# Designing a nanobody against a plasmid stabilization protein

The target is a plasmid stabilization protein from the Patescibacteria group.

Target sequence: MKFSFEPELFRKIQEINKKNPKLSKKIQKQLRLFSIDPKYPSLKAHKLKGGLSERWSIYIEENMRMIYYLNVDEAVFFDIGTHDEVYRRK

Starting nanobody, numbered sequentially along the chain: EVQLVESGGGLVQAGGSLRLSCAASGFIFSNDAMGWYRQAPGKQRVVVASILNKRSIYYPDSVKGRFTISRDNAKNTVYLQMNSLKPEDTAVYYCAKTLIPGLDPEHWGQGTQVTVSS

Backbone model:
């Protein structure tokens, strides 16, 4: 599965890589799995309800998710946060 | 086996331009991010440009507006156009394969020397 990032999330991922290398490695591991198969079980992918557009969540670690939408043939990641944070931003 | 072979390095005067190329093989090129890193003498290897696709391109502030990364998926090649070169751009430049632009490289090329004279 091809993927990309919205600019705000992309910048935040760069900051995470600098300040929290362990989380950065988990993001990279999960996105490698996503690139091979977005339905891979450890991703725990599921569709978020509500809003005007279709959105999906993947698991990064306990209490950390990444959120994407589909644009033609690529997934565009635009948010990362705890379950409560990403749920509130619906 | 992943192979990354850099070319196009050399000596150039300050204010000049240089174009680096990296020929890639041994993986599905279009699925991975590619990057250029540099290492000045006595310093750590740092990213100067990285690209996944048109939406995900990274430049540090030190080269933004001067360096342009691009890729040709049909030729399995990534390029670095370097303009307005300064003596502080003098370094060994490495091509790298990554998953996410600007993050941990998975494979490195051999490097190509760029020297910018004052």
């Amino acid at each position: 599965m091809k993927f990309s990032f919205e600019p705000e999330l992309f910048r935040k991922i760069q900051e995470i890589n600098k300040k929290n290398p362990k989380l950065s490695k988990k993001i990279q591991k999960q996105l490698r799995l996503f690139s091979i198969d977005p339905k891979y079980p450890s991703l725990k992918a599921h569709k978020l309800k509500g809003g005007l557009s279709e959105r999906w969540s993947i698991y990064i670690e306990e209490n950390m998710r990444m959120i994407y939408y589909l644009n033609v043939d690529e997934a565009v990641f635009f948010d990362i946060g705890t379950h409560d944070e990403v749920y509130r931003r619906k | 086996e992943v192979q990354l072979v850099e070319s196009g390095g050399g000596l150039v005067q300050a204010g000049g331009s240089l174009r680096l190329s990296c020929a890639a093989s041994g993986f599905i090129f279009s699925n991975d991010a590619m990057g250029w890193y540099r290492q000045a003498p006595g310093k750590q290897r740092v990213v100067v440009a990285s690209i996944l696709n048109k939406r995900s391109i990274y430049y540090p502030d030190s080269v933004k507006g001067r360096f342009t990364i691009s890729r040709d998926n049909a030729k399995n090649t990534v390029y670095l156009q370097m303009n307005s070169l300064k003596p502080e751009d003098t370094a060994v430049y490495y091509c790298a394969k990554t998953l996410i632009p600007g993050l941990d490289p998975e494979h490195w090329g051999q490097g190509t020397q760029v020297t910018v004279s004052s």

All structures and binding effects here are computed, not measured.

## The CDR2 edge

Problem 1. Binder Arg55 forms salt bridges with target Glu6 and Glu74, while binder Ile57 grazes target Phe10. Does mutating Arg55 to Leu and Ile57 to Thr hurt predicted binding?

Solution. Yes, badly, and the variant has no reliable bound structure. Losing the salt bridges or making position 57 more polar could be responsible, but this step cannot separate the two. The starting design remains the baseline, the best design so far, on which each step is made.

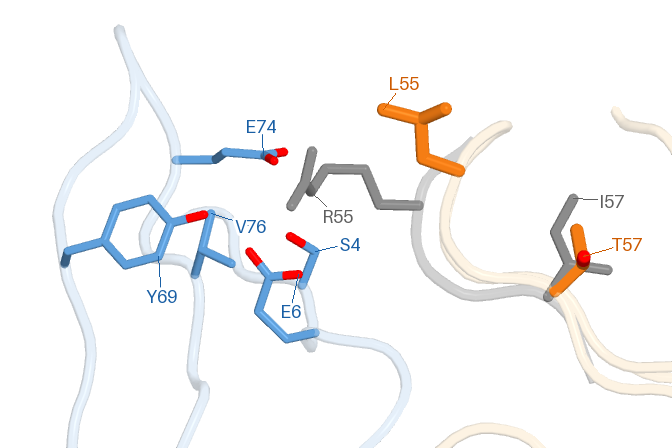
Arg55 to Leu and Ile57 to Thr, overlaid on the baseline pose, with old side chains gray, new ones orange, and target residues including Glu6 and Glu74 blue. Only one of the repeated predictions is pictured each time, with dashes for its possible hydrogen bonds; the discussion ignores those that don't recur across predictions.

## CDR3 and the target helices

Problem 2. Binder Ile100 rests against target Phe5, Gln28 and Leu31. Suppose Ile100 is changed to Ala. Would that be an upgrade?

Solution. No, it is a large predicted downgrade. Ala100 touches target Phe3 and Phe5 but no longer reaches Gln28 or Leu31. The binder also loses its Asp32 salt bridge to target Arg32 and its Pro101 backbone hydrogen bond to target Gln14. The bulk of isoleucine probably helps seat the whole loop, and it stays.

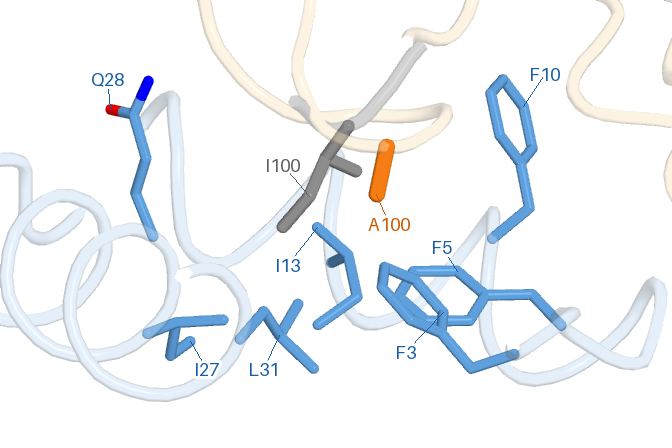
Ile100 to Ala, with target Phe3, Phe5, Gln28 and Leu31.

Problem 3. Binder Pro101 lies against target Phe10 and makes a backbone hydrogen bond to Gln14. Binder Asp104 forms a salt bridge with target Lys25 and a hydrogen bond with Gln28. At a best estimate, do Pro101 to Ile and Asp104 to Glu strengthen, weaken or preserve binding?

Solution. They weaken it greatly, by this estimate, and both are dropped. The binder cannot be placed with confidence. Proline may hold the loop in shape, though the longer acid could also contribute to the loss.

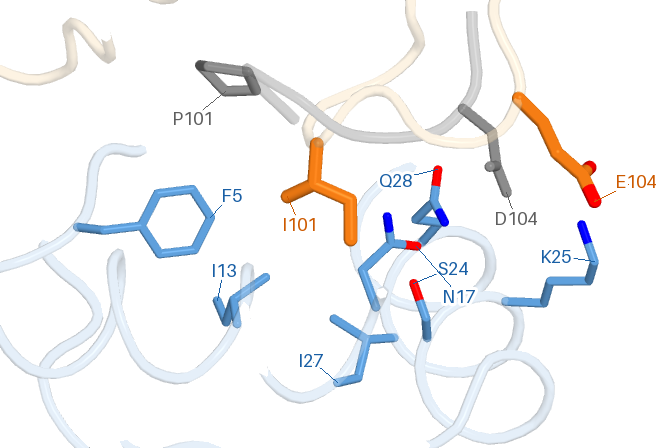
Pro101 to Ile and Asp104 to Glu, overlaid on the baseline pose, with target Phe5, Lys25 and Gln28.

Problem 4. Binder Gly102 only brushes target Gln14 and Asn17. Is the Gly102 to Lys variant worse at binding than the baseline?

Solution. Yes, it is predicted to be far worse, with no dependable pose. The loop may need glycine's small size or its unusual backbone angles. Gly102 stays.

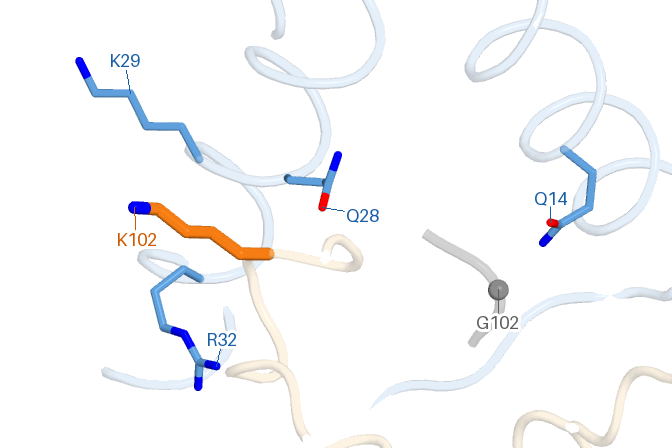
Gly102 to Lys, overlaid on the baseline pose, with target Gln14, Gln28, Lys29 and Arg32.

Problem 5. Binder Lys97 sits close to target Arg32, another positive charge. Predict the direction in which Lys97 to His shifts affinity.

Solution. Downward: predicted affinity drops sharply, and the binding mode becomes uncertain. The contacts do not explain this, since a mostly neutral histidine should ease the repulsion. Lysine may support the base of the loop, and it is retained.

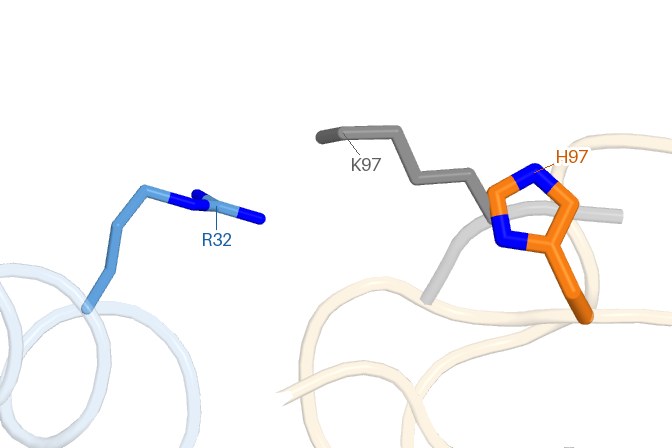
Lys97 to His, with target Arg32.

Problem 6. Binder Pro101 contacts target Phe10 and Gln14, and binder Leu103 lies against target Ile13, Asn17 and Gln28. Are Pro101 to Phe and Leu103 to Phe together predicted to strengthen or weaken binding?

Solution. They are predicted to weaken it severely, and no convincing complex emerges. The loop may miss its proline or lack room for the added rings. The pair is rejected, without showing what either mutation does alone.

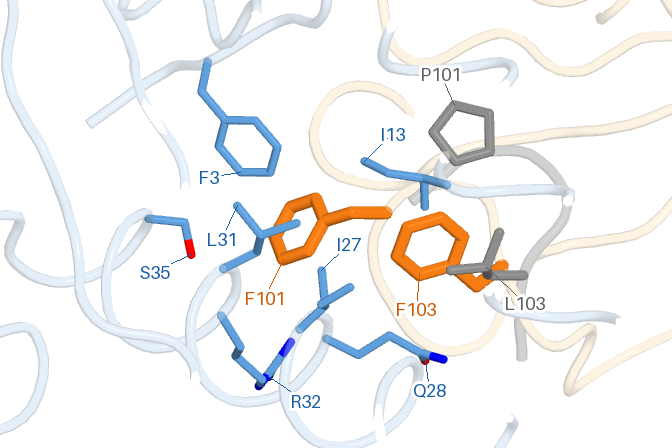
Pro101 to Phe and Leu103 to Phe, with target Phe3, Ile13, Gln28 and Leu31.

Problem 7. Binder Gly102 has only glancing contact with target Gln14 and Asn17. Does Gly102 to Pro hurt binding?

Solution. Yes, predicted binding suffers greatly, and the pose is unresolved. Rigid proline fails as flexible lysine does, which suggests that the trouble is the loss of glycine itself. The baseline is unchanged.

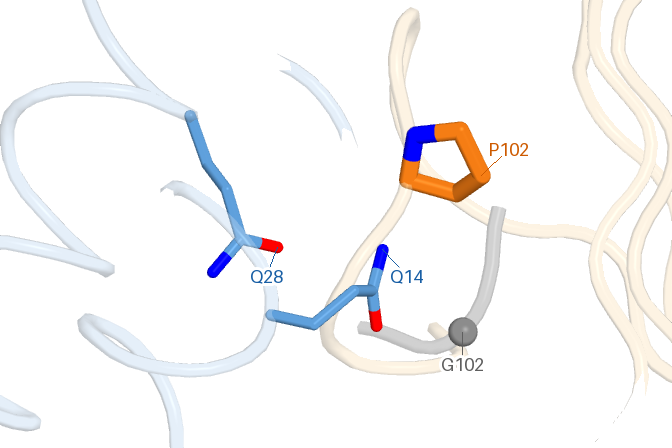
Gly102 to Pro, overlaid on the baseline pose, with target Gln14 and Gln28.

Problem 8. Binder Leu103 touches target Ile13, Asn17 and Gln28. Suppose Leu103 to Phe is made alone. Would that be an upgrade?

Solution. Yes, it is a predicted upgrade and becomes the baseline. Phe103 keeps those neighbors and also reaches target Ser24. Binder Ser56 now meets target Phe10, binder Thr98 hydrogen-bonds to target Gln28, and binder Gly102 gains a backbone hydrogen bond to target Asn17. Binder Asp104 gives up a hydrogen bond to target Gln28.

The ring probably fills this helical surface better than leucine does. The result also points to Pro101 to Phe, alone or in combination, as the trouble in step 6.

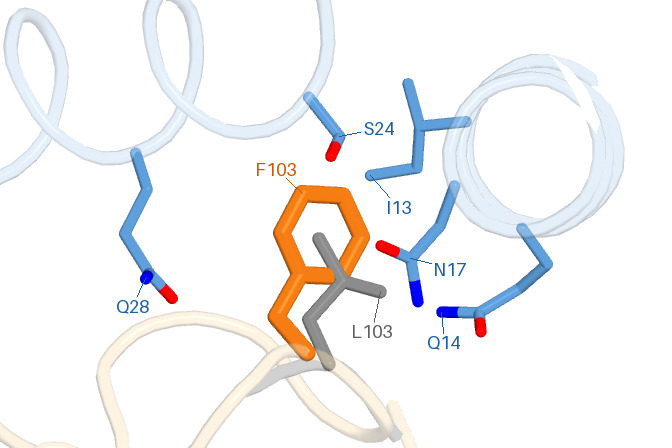
Leu103 to Phe, with target Ile13, Asn17, Ser24 and Gln28.

Problem 9. Binder Thr98 now hydrogen-bonds to target Gln28. What is your best estimate: does Thr98 to Leu strengthen, weaken or preserve binding?

Solution. It strengthens binding, by this estimate, and joins the baseline. Yet Leu98 makes no consistent target contact, and binder Asp104 loses a backbone hydrogen bond to target Gln28. The contacts do not account for the gain; leucine may stabilize the loop from within the binder.

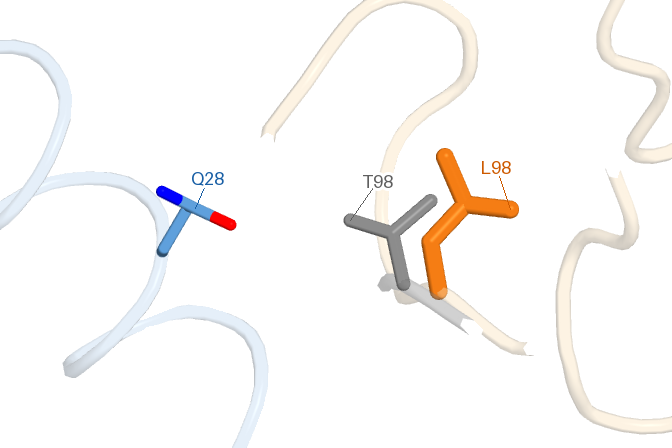
Thr98 to Leu, with target Gln28.

## Around target Phe10 and Gln14

Problem 10. Binder Tyr58, in CDR2, leans on target Phe10 and Gln14. Is the Tyr58 to Trp variant worse at binding than the baseline?

Solution. Yes, it is predicted to be worse, so Tyr58 stays. Trp58 touches the same residues, leaving the cause unclear. The larger ring may fit less comfortably while reaching no new partner.

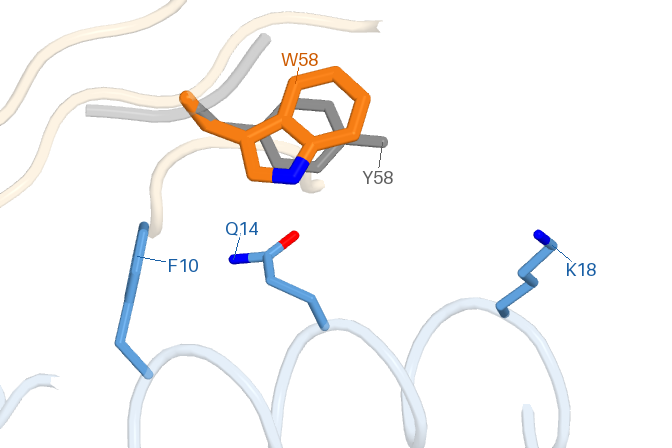
Tyr58 to Trp, with target Phe10, Gln14 and Lys18.

Problem 11. Binder Pro101 still sits on target Phe10, with its backbone bonded to target Gln14. Predict the direction in which Pro101 to Tyr shifts affinity.

Solution. Downward: predicted affinity falls steeply. The binder shifts, and Tyr101 lands on target Phe3, Gln28, Leu31 and Arg32, the patch that binder Leu99 occupies in the baseline. Leu99 loses target Phe3, and the salt bridge from binder Asp32 to target Arg32 breaks.

New contacts from binder Arg55 to target Phe5 and Val76, and from binder Ser56 to the target Phe5 backbone, do not compensate. Proline probably keeps the loop in register, and it is retained.

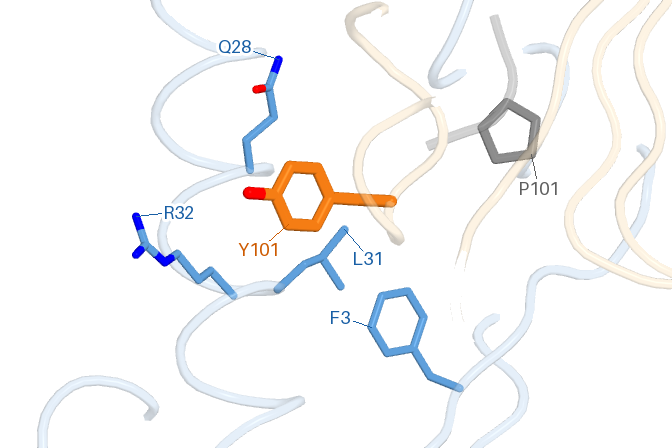
Pro101 to Tyr, with the baseline binder overlaid on the new pose, beside target Phe3, Gln28, Leu31 and Arg32.

## Target Arg32 and the neighboring helical surface

Problem 12. Binder Asp32 forms a salt bridge with target Arg32, and binder Leu99 nestles among target Phe3, Gln28, Leu31 and Arg32. Are Asp32 to Thr and Leu99 to Gly predicted to strengthen or weaken binding?

Solution. They are predicted to weaken it greatly, leaving no trustworthy pose, and neither is kept. A charge pair and a central hydrophobic side chain disappear together, so either loss could be decisive.

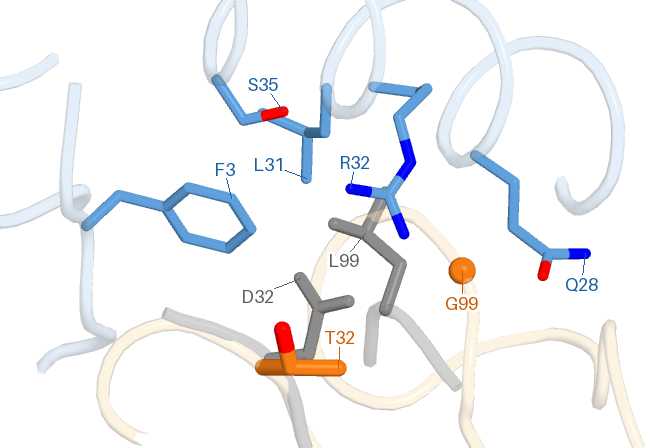
Asp32 to Thr and Leu99 to Gly, overlaid on the baseline pose, with target Phe3, Gln28, Leu31 and Arg32.

Problem 13. Binder Phe103 contacts target Ile13, Asn17, Ser24 and Gln28, while binder Glu106 forms a salt bridge with target Arg32. Do Phe103 to Tyr and Glu106 to Asp hurt binding?

Solution. No, predicted binding is essentially unchanged, and the baseline stays as it is. Tyr103 keeps the ring's contacts and adds a hydrogen bond to the target Ile13 backbone, while Asp106 preserves the salt bridge. Binder Leu52 gains contact with target Ser4, and binder Arg55 loses its bridge to target Glu74. Both mutations conserve the local chemistry, which may explain the tie, although opposing effects could also cancel.

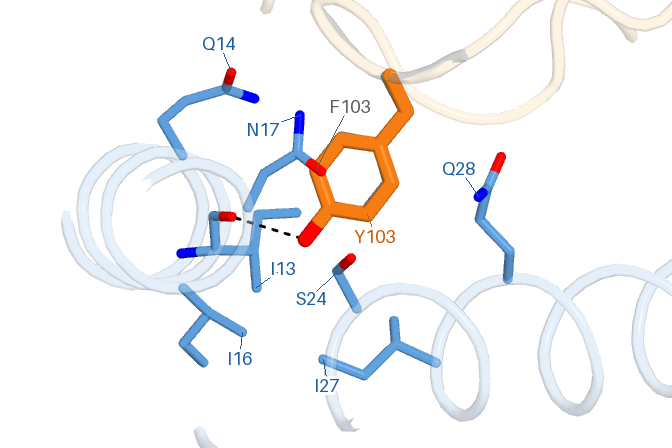
Phe103 to Tyr, with target Ile13, Asn17, Ser24 and Gln28.

## Near the target's N-terminal strand

Problem 14. Binder Asn31, in CDR1, scarcely reaches target Lys2, and binder Arg55 forms a salt bridge with target Glu74. Suppose Asn31 to Trp and Arg55 to Leu are made together. Would that be an upgrade?

Solution. Yes, it is a large predicted upgrade, and both mutations enter the baseline. Trp31 lies against target Met1 and Lys2, while Leu55 gives up the salt bridge and only skims target Phe10. Binder Leu52 gains contact with target Ser4, and binder Ile100 loses contact with target Gln28.

The broad tryptophan ring plausibly extends the interface, but neither mutation is tested alone. Arg55 to Leu also appears in step 1, so its outcome seems to depend on the accompanying mutation or the background.

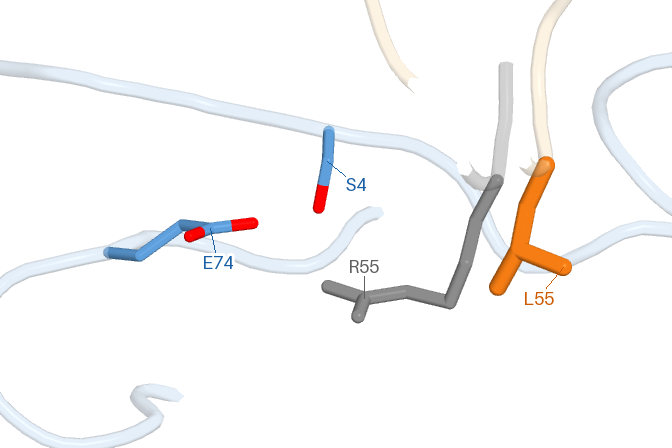
Arg55 to Leu, with target Ser4 and Glu74.

## The CDR3 turn and its flank

Problem 15. Binder Gly102 makes a backbone hydrogen bond to target Asn17, and binder Glu106 pairs with target Arg32. At a best estimate, do Gly102 to Leu and Glu106 to His strengthen, weaken or preserve binding?

Solution. They weaken it severely, by this estimate, and are discarded. No bound arrangement is well supported. This fits a need for glycine at 102, though removing the acid at 106 may also matter.

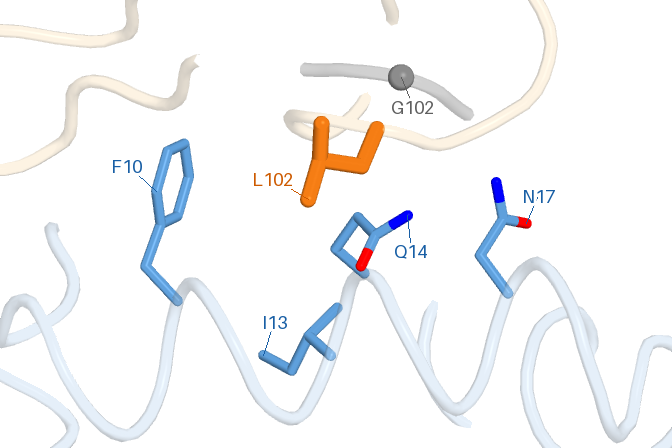
Gly102 to Leu, with target Phe10, Ile13, Gln14 and Asn17.

Problem 16. Binder Pro101 engages target Phe10 and Gln14, and binder Phe103 covers target Ile13, Asn17, Ser24 and Gln28. Is the variant with Pro101 to Val and Phe103 to Leu worse at binding than the baseline?

Solution. Yes, it is predicted to be far worse, and its placement is uncertain. It undoes the favorable mutation of step 8 and removes the proline that seems to shape the loop, though their shares of the loss are unknown. Neither mutation is kept.

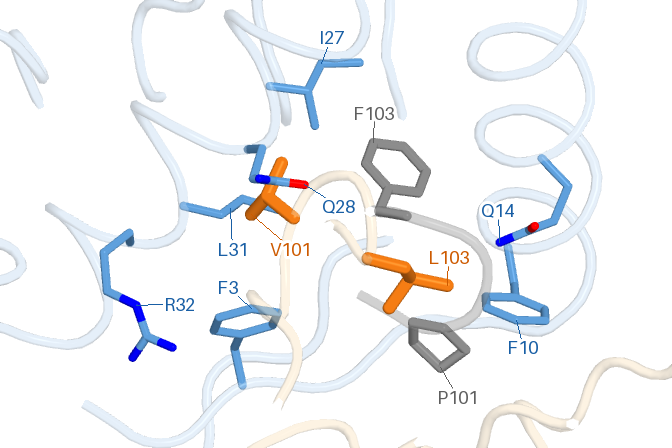
Pro101 to Val and Phe103 to Leu, overlaid on the baseline pose, with target Phe3, Phe10, Gln14 and Gln28.

## The whole interface

The best design carries Asn31 to Trp, Arg55 to Leu, Thr98 to Leu and Leu103 to Phe. It is predicted to bind far better than the starting nanobody, and its interface is modelled with confidence.

Final sequence: EVQLVESGGGLVQAGGSLRLSCAASGFIFSWDAMGWYRQAPGKQRVVVASILNKLSIYYPDSVKGRFTISRDNAKNTVYLQMNSLKPEDTAVYYCAKLLIPGFDPEHWGQGTQVTVSS

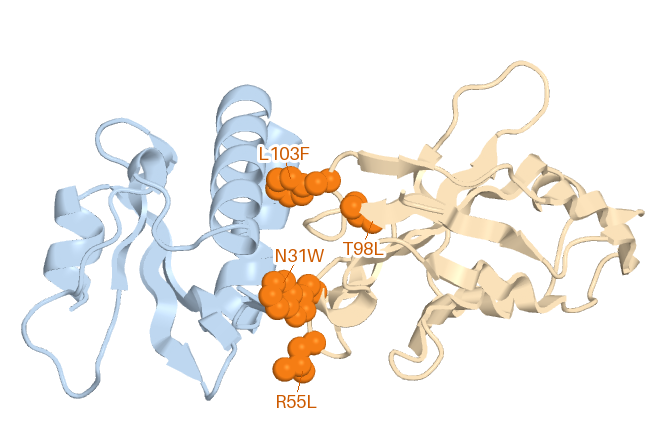
The final complex, with the target pale blue, the binder pale orange, and side chains that differ from the start as orange spheres.

The predictions favor a hydrophobic CDR3 segment, binder positions 99 to 103, as the core of the interface. Leu99 and Ile100 supply aliphatic bulk against target Phe3, Phe5 and Leu31. Pro101 and Gly102 appear to set the turn while making backbone hydrogen bonds to target Gln14 and Asn17. Position 103 favors an aromatic ring reaching target Ser24: phenylalanine improves on leucine, and tyrosine is tolerated alongside binder Asp106.

Around that core, the favored designs keep acids at binder positions 32 and 106 facing target Arg32, although neither charge is removed on its own. Binder Leu52 and Ser56 add contact with target Ser4, Phe5 and Phe10. The predictions also favor leucine at binder position 98, and Trp31 over the target's N-terminus in combination with Leu55.

They argue against replacing binder Pro101 or Gly102, shrinking Ile100 to Ala, stripping Asp32 and Leu99 together, enlarging Tyr58 to Trp, or changing Lys97 to His, even though that lysine sits near a like charge.